# Side-chain changes in a minibinder against a MaoC-like domain-containing protein

The target is a MaoC-like domain-containing protein from unclassified Flavobacteriaceae.

Target sequence: MRNMGTQKPHKSIFKNISDMESALGKELGLTPWSIMDQKRINSFAKTTQDEQWIHIDEKRCVKESPYKHTIAHGFLMLSMCSKIMYDTYEIKQSSMAINYGLDKVRFPNATKAGSKYRGRVSLADFKVIPNGAKYKLNVIIELEGHEKPACVAEFLALAYN

Starting minibinder: DEDAERIVRLLEEADEDGYEYVYIVYDSESGRRIVVPVSEEEYNSMSKDELYDLILERAEELR

This is the structural model for those sequences.
């Protein structure tokens, strides 16, 4: 039986904000597979000052981690959602778009260093506001070979004409 | 739903035809989604603005 969603990377282009309303309840895009490598994890660890051994100490992880491998920070996977959204849809005739916040974030599965991940984005809610729209995106970070995603996030965004 | 099945089929056809870059344009007049494949040469040789203009023009032809 087929996976519920397409496996083909794609990106939605909206001419204007009002066209986006017609996408309510629909998938906007899917990124190609990318690799979450150790170099990026180390850089994020240094930047955030979260250098816990489970992320950076490969030898210790082989001996002591339940994953037997270093893993990305959950917040690193969440941070990748910004690029994933950029890569899955665009509103051409919008003067500004703002990440407003998040309703929910979950990290159902760890991302081992070297894993392939991709982002799947759908439009969960859309509300017209003065001079624009307020909308909610469901962002799911899938891991190749795993049923549980690395991250499930509900992003709130504002777009203005 | 019928539109979702159509989109999946068209994305699969683009994949079978070898297109790496595929866009979806939402056409408010018809209420339909239009699948627009783009060649590697087009993707790599055009500016973002040129590419979006091509995608929108091609979507109009495919309506």
């Amino acid at each position: 039986m087929r996976n519920m969603g397409t496996q083909k990377p794609h990106k939605s282009i909206f001419k204007n904000i009002s066209d986006m309303e017609s996408a309510l309840g629909k998938e906007l895009g899917l990124t190609p597979w990318s690799i979450m490598d150790q170099k990026r994890i180390n850089s994020f660890a240094k930047t955030t000052q979260d250098e816990q051994w489970i992320h950076i100490d490969e030898k210790r992880c082989v001996k002591e981690s339940p994953y037997k491998h270093t893993i990305a920070h959950g917040f690193l996977m969440l941070s990748m959602c910004s690029k994933i959204m950029y890569d899955t849809y665009e509103i051409k005739q919008s003067s500004m778009a703002i990440n407003y916040g998040l309703d929910k974030v979950r990290f159902p599965n760890a991302t081992k260093a070297g894993s392939k991940y991709r982002g799947r984005v759908s439009l969960a809610d859309f509300k017209v506001i003065p001079n624009g729209a307020k909308y909610k995106l469901n962002v799911i970070i899938e891991l190749e070979g795993h049923e549980k995603p690395a991250c499930v996030a509900e992003f709130l965004a504002l777009a203005y004409n | 739903d019928e539109d979702a099945e159509r989109i999946v089929r068209l994305l699969e056809e683009a994949d079978e035809d070898g297109y790496e870059y595929v866009y979806i344009v939402y056409d408010s007049e018809s209420g339909r989604r239009i699948v627009v494949p783009v060649s590697e040469e087009e993707y790599n040789s055009m500016s973002k603005d040129e590419l979006y203009d091509l995608i929108l023009e091609r979507a109009e032809e495919l309506r």

Every structure and every effect on binding described here is computed rather than measured.

## 1. Leu11Phe

Under Leu11Phe, the interface is predicted to become weaker. Leu11, in the binder's first helix, rests against Thr6, Lys8 and His10 of the target. Phenylalanine touches the same residues, and binder Ile24 even gains contact with target Ser12, so the contacts do not explain the loss. The larger, rigid ring may simply fit less well. The starting sequence remains the working design.

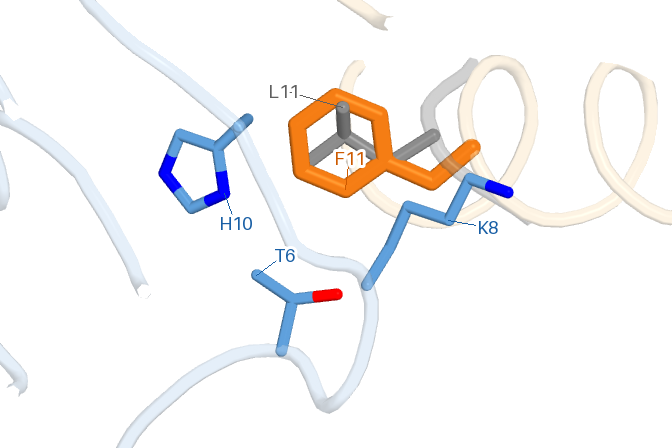
Leu11Phe, with the old side chain in gray, the new one in orange, and target Thr6, Lys8 and His10 in blue. Each close-up shows one of several predicted models, with close polar atoms joined by dashes; some don't hold up in repeat predictions, and the text doesn't count them.

## 2. Tyr23Asp and Arg33Gln

Engineered into the working design, Tyr23Asp and Arg33Gln greatly loosen predicted binding. Tyr23, on the binder's first strand, lies against target Lys11 and Ile13, whereas aspartate reaches only Ile13. Binder Tyr52 also loses its hydrogen bond to target Lys11 and its packing against Glu90, although binder Tyr26 gains a backbone bond to Ile13.

On the second strand, Gln33 removes a positive charge beside target Lys26 but gives up most of the contact there. Lost packing probably outweighs that relief, though neither change can be blamed alone.

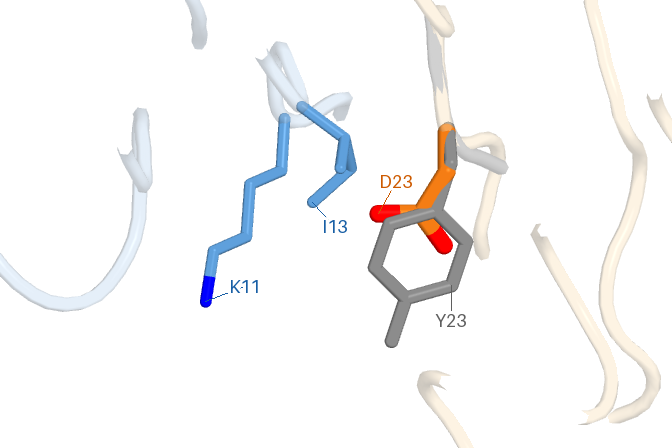
Tyr23Asp beside target Lys11 and Ile13.

## 3. Leu11Gln and Tyr23Lys

With Leu11Gln and Tyr23Lys, the binder's modelled hold loosens sharply, and no reliable bound arrangement emerges. Glutamine puts a polar group where leucine met target Thr6, Lys8 and His10, while lysine would bring a like charge toward target Lys11. Either could be responsible.

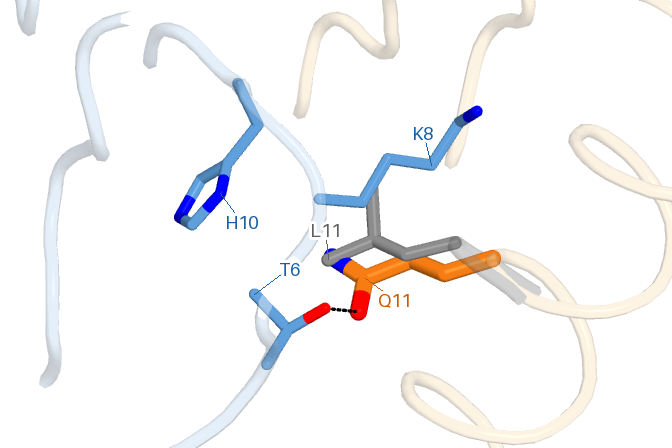
Leu11Gln with target Thr6, Lys8 and His10.

## 4. Ile24Val

The computed verdict on Ile24Val is an equivalent binder. This first-strand residue makes backbone hydrogen bonds with target Lys11 and Ile13 and leans on His10. Valine, also β-branched and suited to a strand, keeps all of this, so the extra carbon appears dispensable. The working design retains isoleucine.

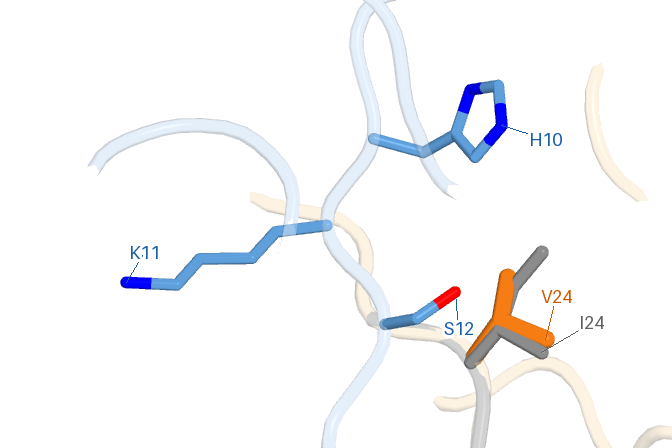
Ile24Val alongside target His10, Lys11 and Ser12.

## 5. Asp3Gln

As a result of Asp3Gln, predicted affinity is lost. Asp3, early in the binder's first helix, forms a salt bridge with target Lys26. Neutral glutamine cannot replace the charge pair and finds no lasting partner, which probably explains the decline. Aspartate stays.

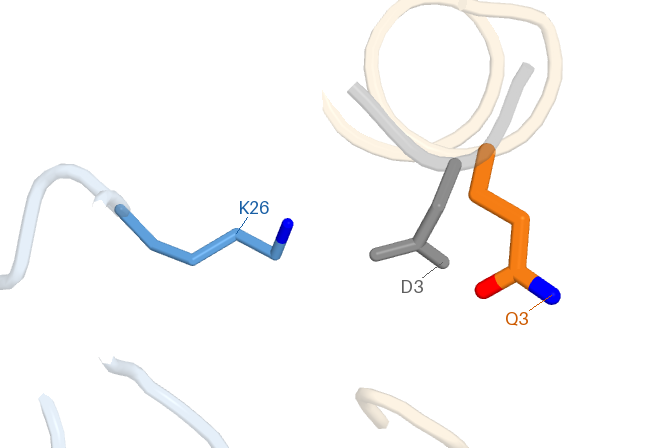
Asp3Gln and target Lys26.

## 6. Ala4Asp

After Ala4Asp, the expected affinity is higher. Alanine makes no lasting contact from the first helix, but aspartate forms a salt bridge with target Arg2 and lies against Met4. Binder Ile7 and Val8 also close on Met4, while binder Asp3 loses its bridge to target Lys26.

Securing the target's N-terminal loop through both charge and hydrophobic packing seems to repay that loss. Ala4Asp enters the working design.

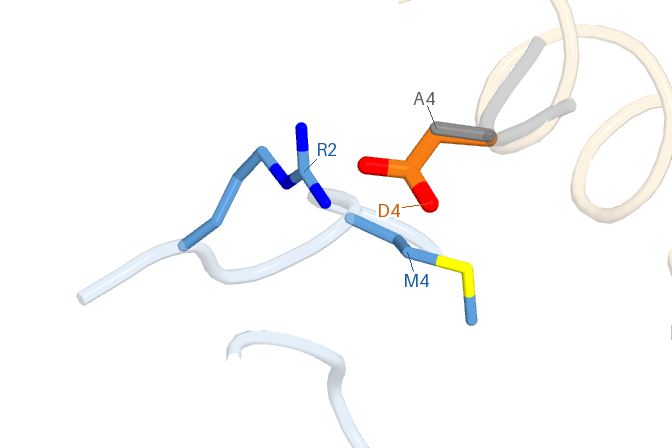
Ala4Asp with target Arg2 and Met4.

## 7. Asp3Glu and Leu11Ser

Under Asp3Glu and Leu11Ser, the predicted interface becomes far weaker, and the binder cannot be placed with confidence. Asp3 has no steady partner by now, whereas Leu11 still covers target Thr6, Lys8 and His10. Small, polar serine is therefore the likelier cause, although it is not tested alone.

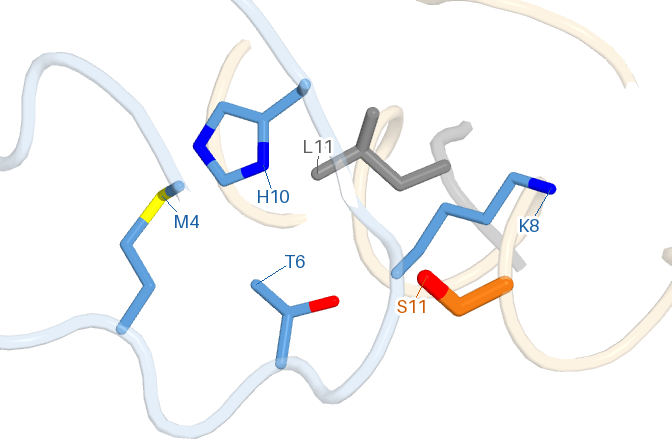
Leu11Ser laid onto the earlier design's pose, with target Met4, Thr6, Lys8 and His10.

## 8. Tyr26Val

Introduced into the working design, Tyr26Val preserves predicted binding. From the first strand, tyrosine spans target Ser12, Phe14, Ser22 and Ala23 and hydrogen-bonds to the backbone of Glu27. Valine keeps only Phe14, while binder Tyr52 gains a hydrogen bond to target Glu90. Hydrophobic contact with Phe14 may be what matters most, or the new bond may compensate. The change is not adopted.

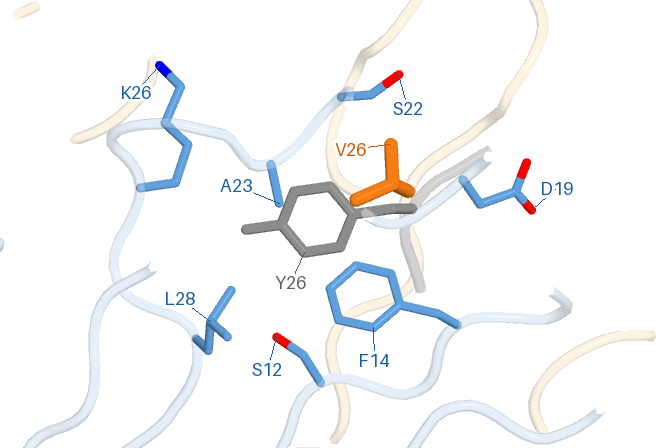
Tyr26Val among target residues including Ser12, Phe14, Ser22 and Ala23.

## 9. Ile24Val in the Asp4 background

For Ile24Val, now alongside Asp4, the predicted verdict is again an equivalent binder. Contact with target His10 and backbone pairing with Lys11 and Ile13 persist, consistent with a position that works largely through its main chain. Isoleucine stays.

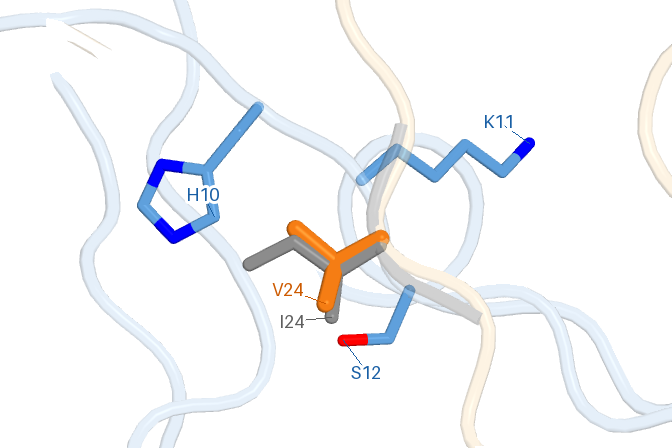
Ile24Val next to target His10, Lys11 and Ser12.

## 10. Ser28Gly and Tyr52Val

As a result of Ser28Gly and Tyr52Val, the binder gains predicted affinity. In a binder loop, glycine gives up serine's hydrogen bond to target Asp19. In the third helix, tyrosine had hydrogen-bonded to target Lys11 and covered Ile13, Glu90 and Lys92, of which valine retains only Lys92. Binder Tyr26 also leaves target Ser12.

In exchange, binder Ile55 and Leu56 settle onto target Ile13. Removing the bulky ring plausibly lets these aliphatic side chains reach a hydrophobic partner, but glycine's flexibility may also contribute. Both changes are carried forward.

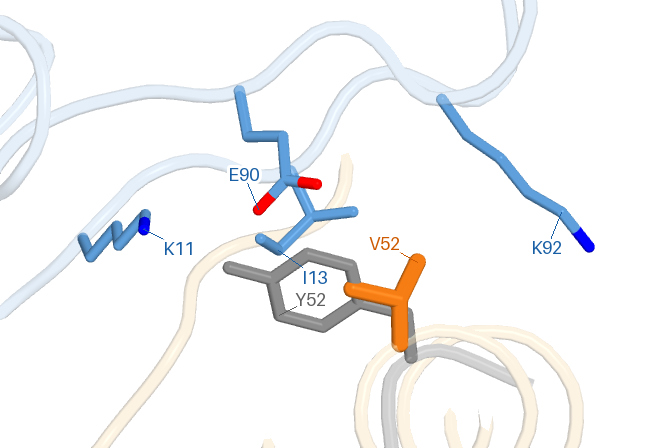
Tyr52Val with target Lys11, Ile13, Glu90 and Lys92.

## 11. Glu20Arg

With Glu20Arg, the computed hold loosens greatly, leaving no dependable pose. Glu20, in a binder loop, only grazes target Lys8, so little direct contact is at stake. Reversing its charge near a lysine-rich stretch of the target may instead turn longer-range attraction into repulsion.

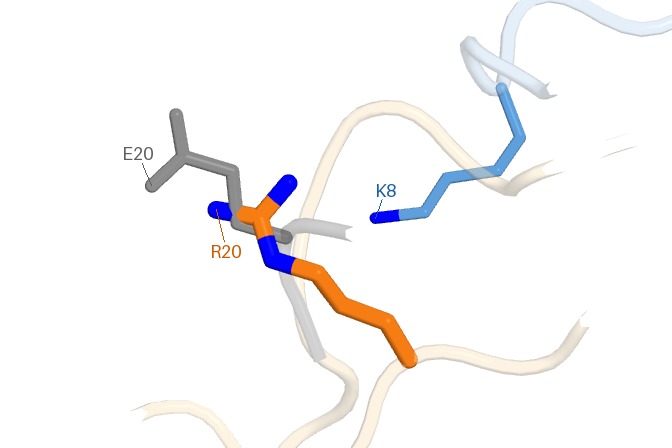
Glu20Arg laid onto the earlier design's pose, with target Lys8.

## 12. Asp27Glu

The Asp27Glu variant is predicted to be an impaired binder. Neither acid contacts the target steadily from this first-strand position, so the effect is presumably indirect. Binder Leu56 loses target Ile13, while binder Asp4 and Val8 gain target Lys26 and Thr6, respectively. The hydrophobic contact at Ile13 may be worth more than these additions.

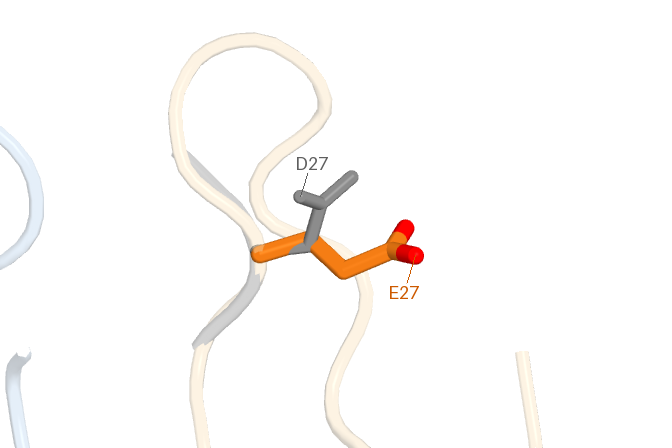
Asp27Glu, with no target residue close enough to be drawn.

## 13. Asp15Tyr

After Asp15Tyr, modelled affinity is about the same. Aspartate in the first helix forms a salt bridge with target Lys8. Tyrosine instead lies against Lys8 and Pro9 and hydrogen-bonds to the Pro9 backbone. Binder Leu11 and Tyr19 lose their contacts with Lys8, while binder Glu12 gains one and Val8 reaches target Thr6. The exchanges appear to cancel, and aspartate is kept.

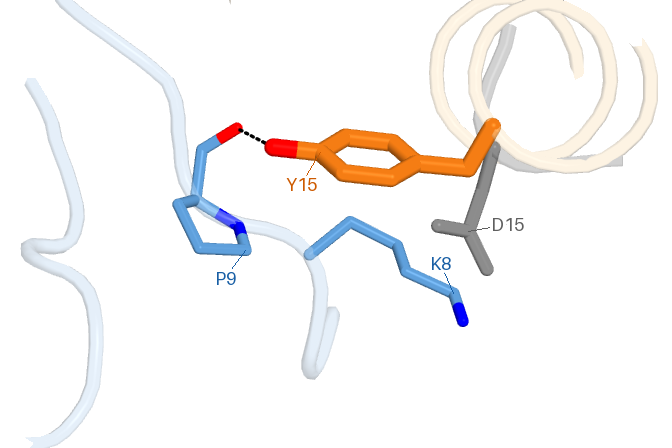
Asp15Tyr beside target Lys8 and Pro9.

## 14. Asp15Glu

Under Asp15Glu, the interface is expected to become neither stronger nor weaker. Glutamate keeps both the packing and the salt bridge with target Lys8, whose flexible side chain can probably accommodate the longer acid. The working design is unchanged.

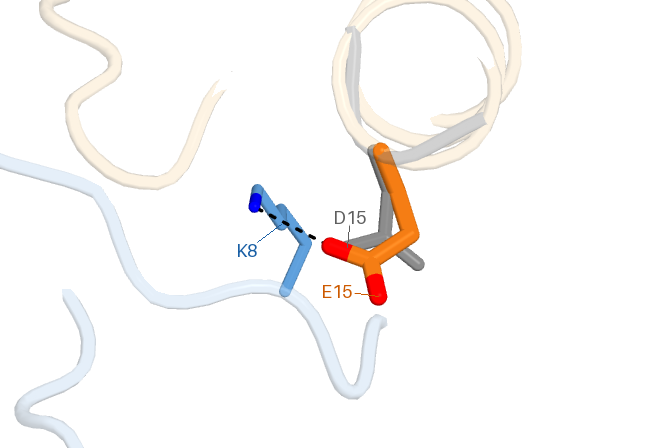
Asp15Glu and target Lys8.

## 15. Tyr26Met and Lys48Arg

Built into the working design, Tyr26Met and Lys48Arg preserve computed binding. Methionine retains the ring's contacts with target Phe14, Ser22 and Ala23 and adds Lys26, suggesting that aromaticity is unnecessary here. In the third helix, arginine trades a hydrogen bond to target Tyr86 for a salt bridge with Glu90, but approaches the like charge of target Lys11. Neither change is kept.

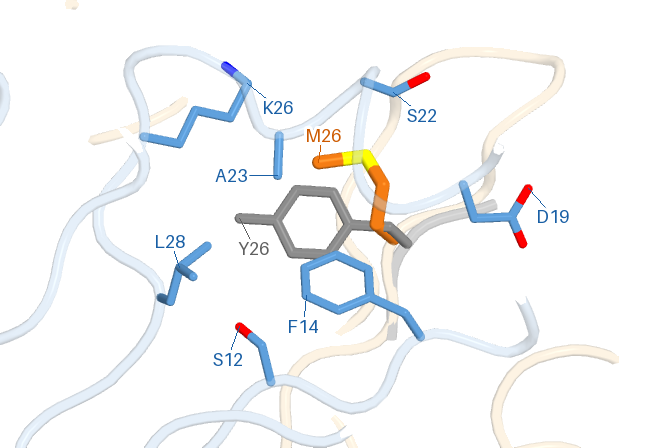
Tyr26Met among target residues including Phe14, Ser22, Ala23 and Lys26.

## 16. Ile7Leu and Tyr23Leu

With Ile7Leu and Tyr23Leu, the predicted hold becomes much looser. Leu7 loses the first-helix contact that isoleucine made with target Met4. Leu23 keeps target Lys11 but not Ile13, from which binder Leu56 also withdraws. Binder Tyr26 gains contact with target Ser12 and a backbone bond to Ile13, evidently too little in return. Side-chain shape seems to matter beyond hydrophobicity, though each change's share is unknown.

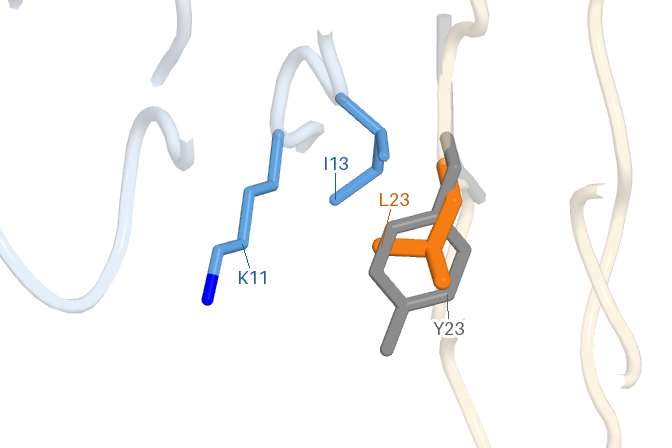
Tyr23Leu with target Lys11 and Ile13.

## 17. Val25Arg and Gly28Asn

The computed verdict on Val25Arg with Gly28Asn is a severely impaired binder. Val25, on the first strand, only brushes target Ile13, and Gly28 scarcely reaches target Asp19. Arginine forms a salt bridge with Asp19, asparagine rests against it, and binder Tyr26 regains target Ser12 and Glu27. These gains do not explain the result. One possibility is that the binder's fold needs a compact hydrophobic residue at position 25.

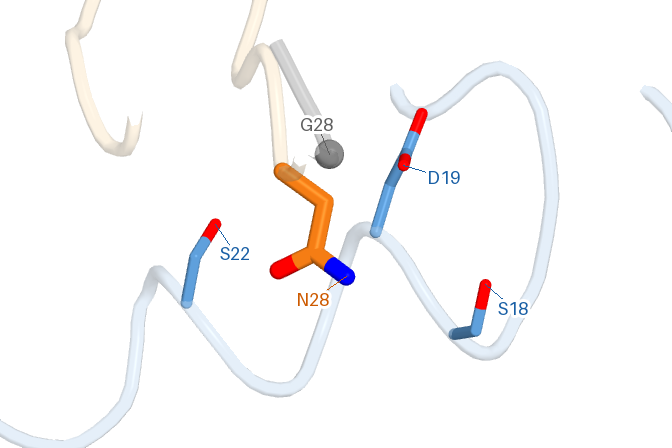
Gly28Asn near target Ser18, Asp19 and Ser22.

## 18. Asp1Ser and Lys48Arg

As a result of Asp1Ser and Lys48Arg, predicted affinity is neither gained nor lost. Serine gives up the salt bridge between the binder's first residue and target Arg2. Arg48 keeps the hydrogen bond to target Tyr86, lies against that residue and adds a bridge to Glu90. The effects may offset each other or both be small, and neither change is adopted.

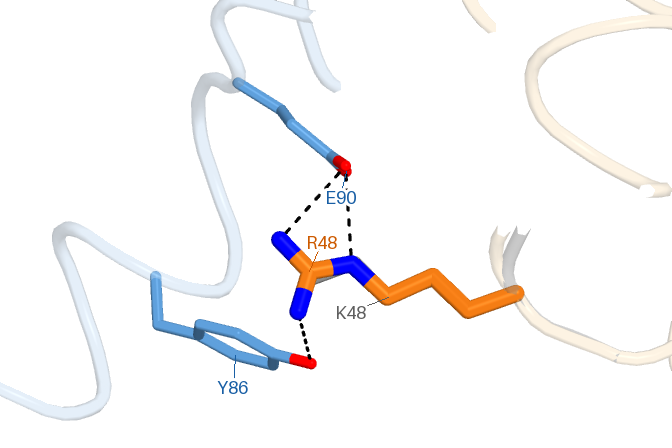
Lys48Arg with target Tyr86 and Glu90.

## What the target asks of a binder

The best design is variant 10, carrying Ala4Asp, Ser28Gly and Tyr52Val. It is predicted to bind far better than the start, with a confidently modelled interface.

Final sequence: DEDDERIVRLLEEADEDGYEYVYIVYDGESGRRIVVPVSEEEYNSMSKDELVDLILERAEELR

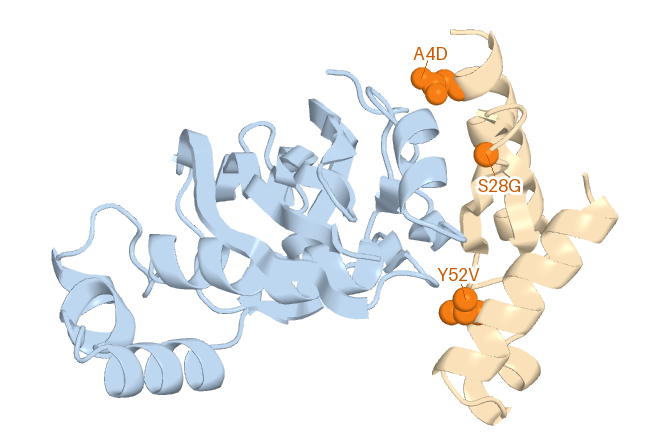
The final complex, with the target in pale blue, the binder in pale orange and side chains that differ from the start as orange spheres.

The predictions favor a binder strand whose backbone, at positions 22 and 24, pairs with target Lys11 and Ile13, with hydrophobic packing on either side. Binder Leu11 fits against target Thr6, Lys8 and His10, and binder Ile7 and Val8 meet target Met4. Binder Tyr23, Ile55 and Leu56 cover target Ile13, an arrangement that appears with smaller residues at positions 28 and 52.

Acidic binder residues suit the target's basic N-terminal stretch, notably Asp4 opposite Arg2 and Glu20 near Lys8. There is latitude elsewhere in the binder: position 15 accepts either acid or tyrosine, 24 valine, 26 valine or methionine, and 48 apparently arginine.

The predictions disfavor phenylalanine at binder position 11, positive charge at 20 and a longer acid at 27. Polar residues at 11, replacements of Tyr23 and arginine at 25 also warrant caution, although each is tested only with a second change. Added polar contacts alone do not ensure stronger predicted binding.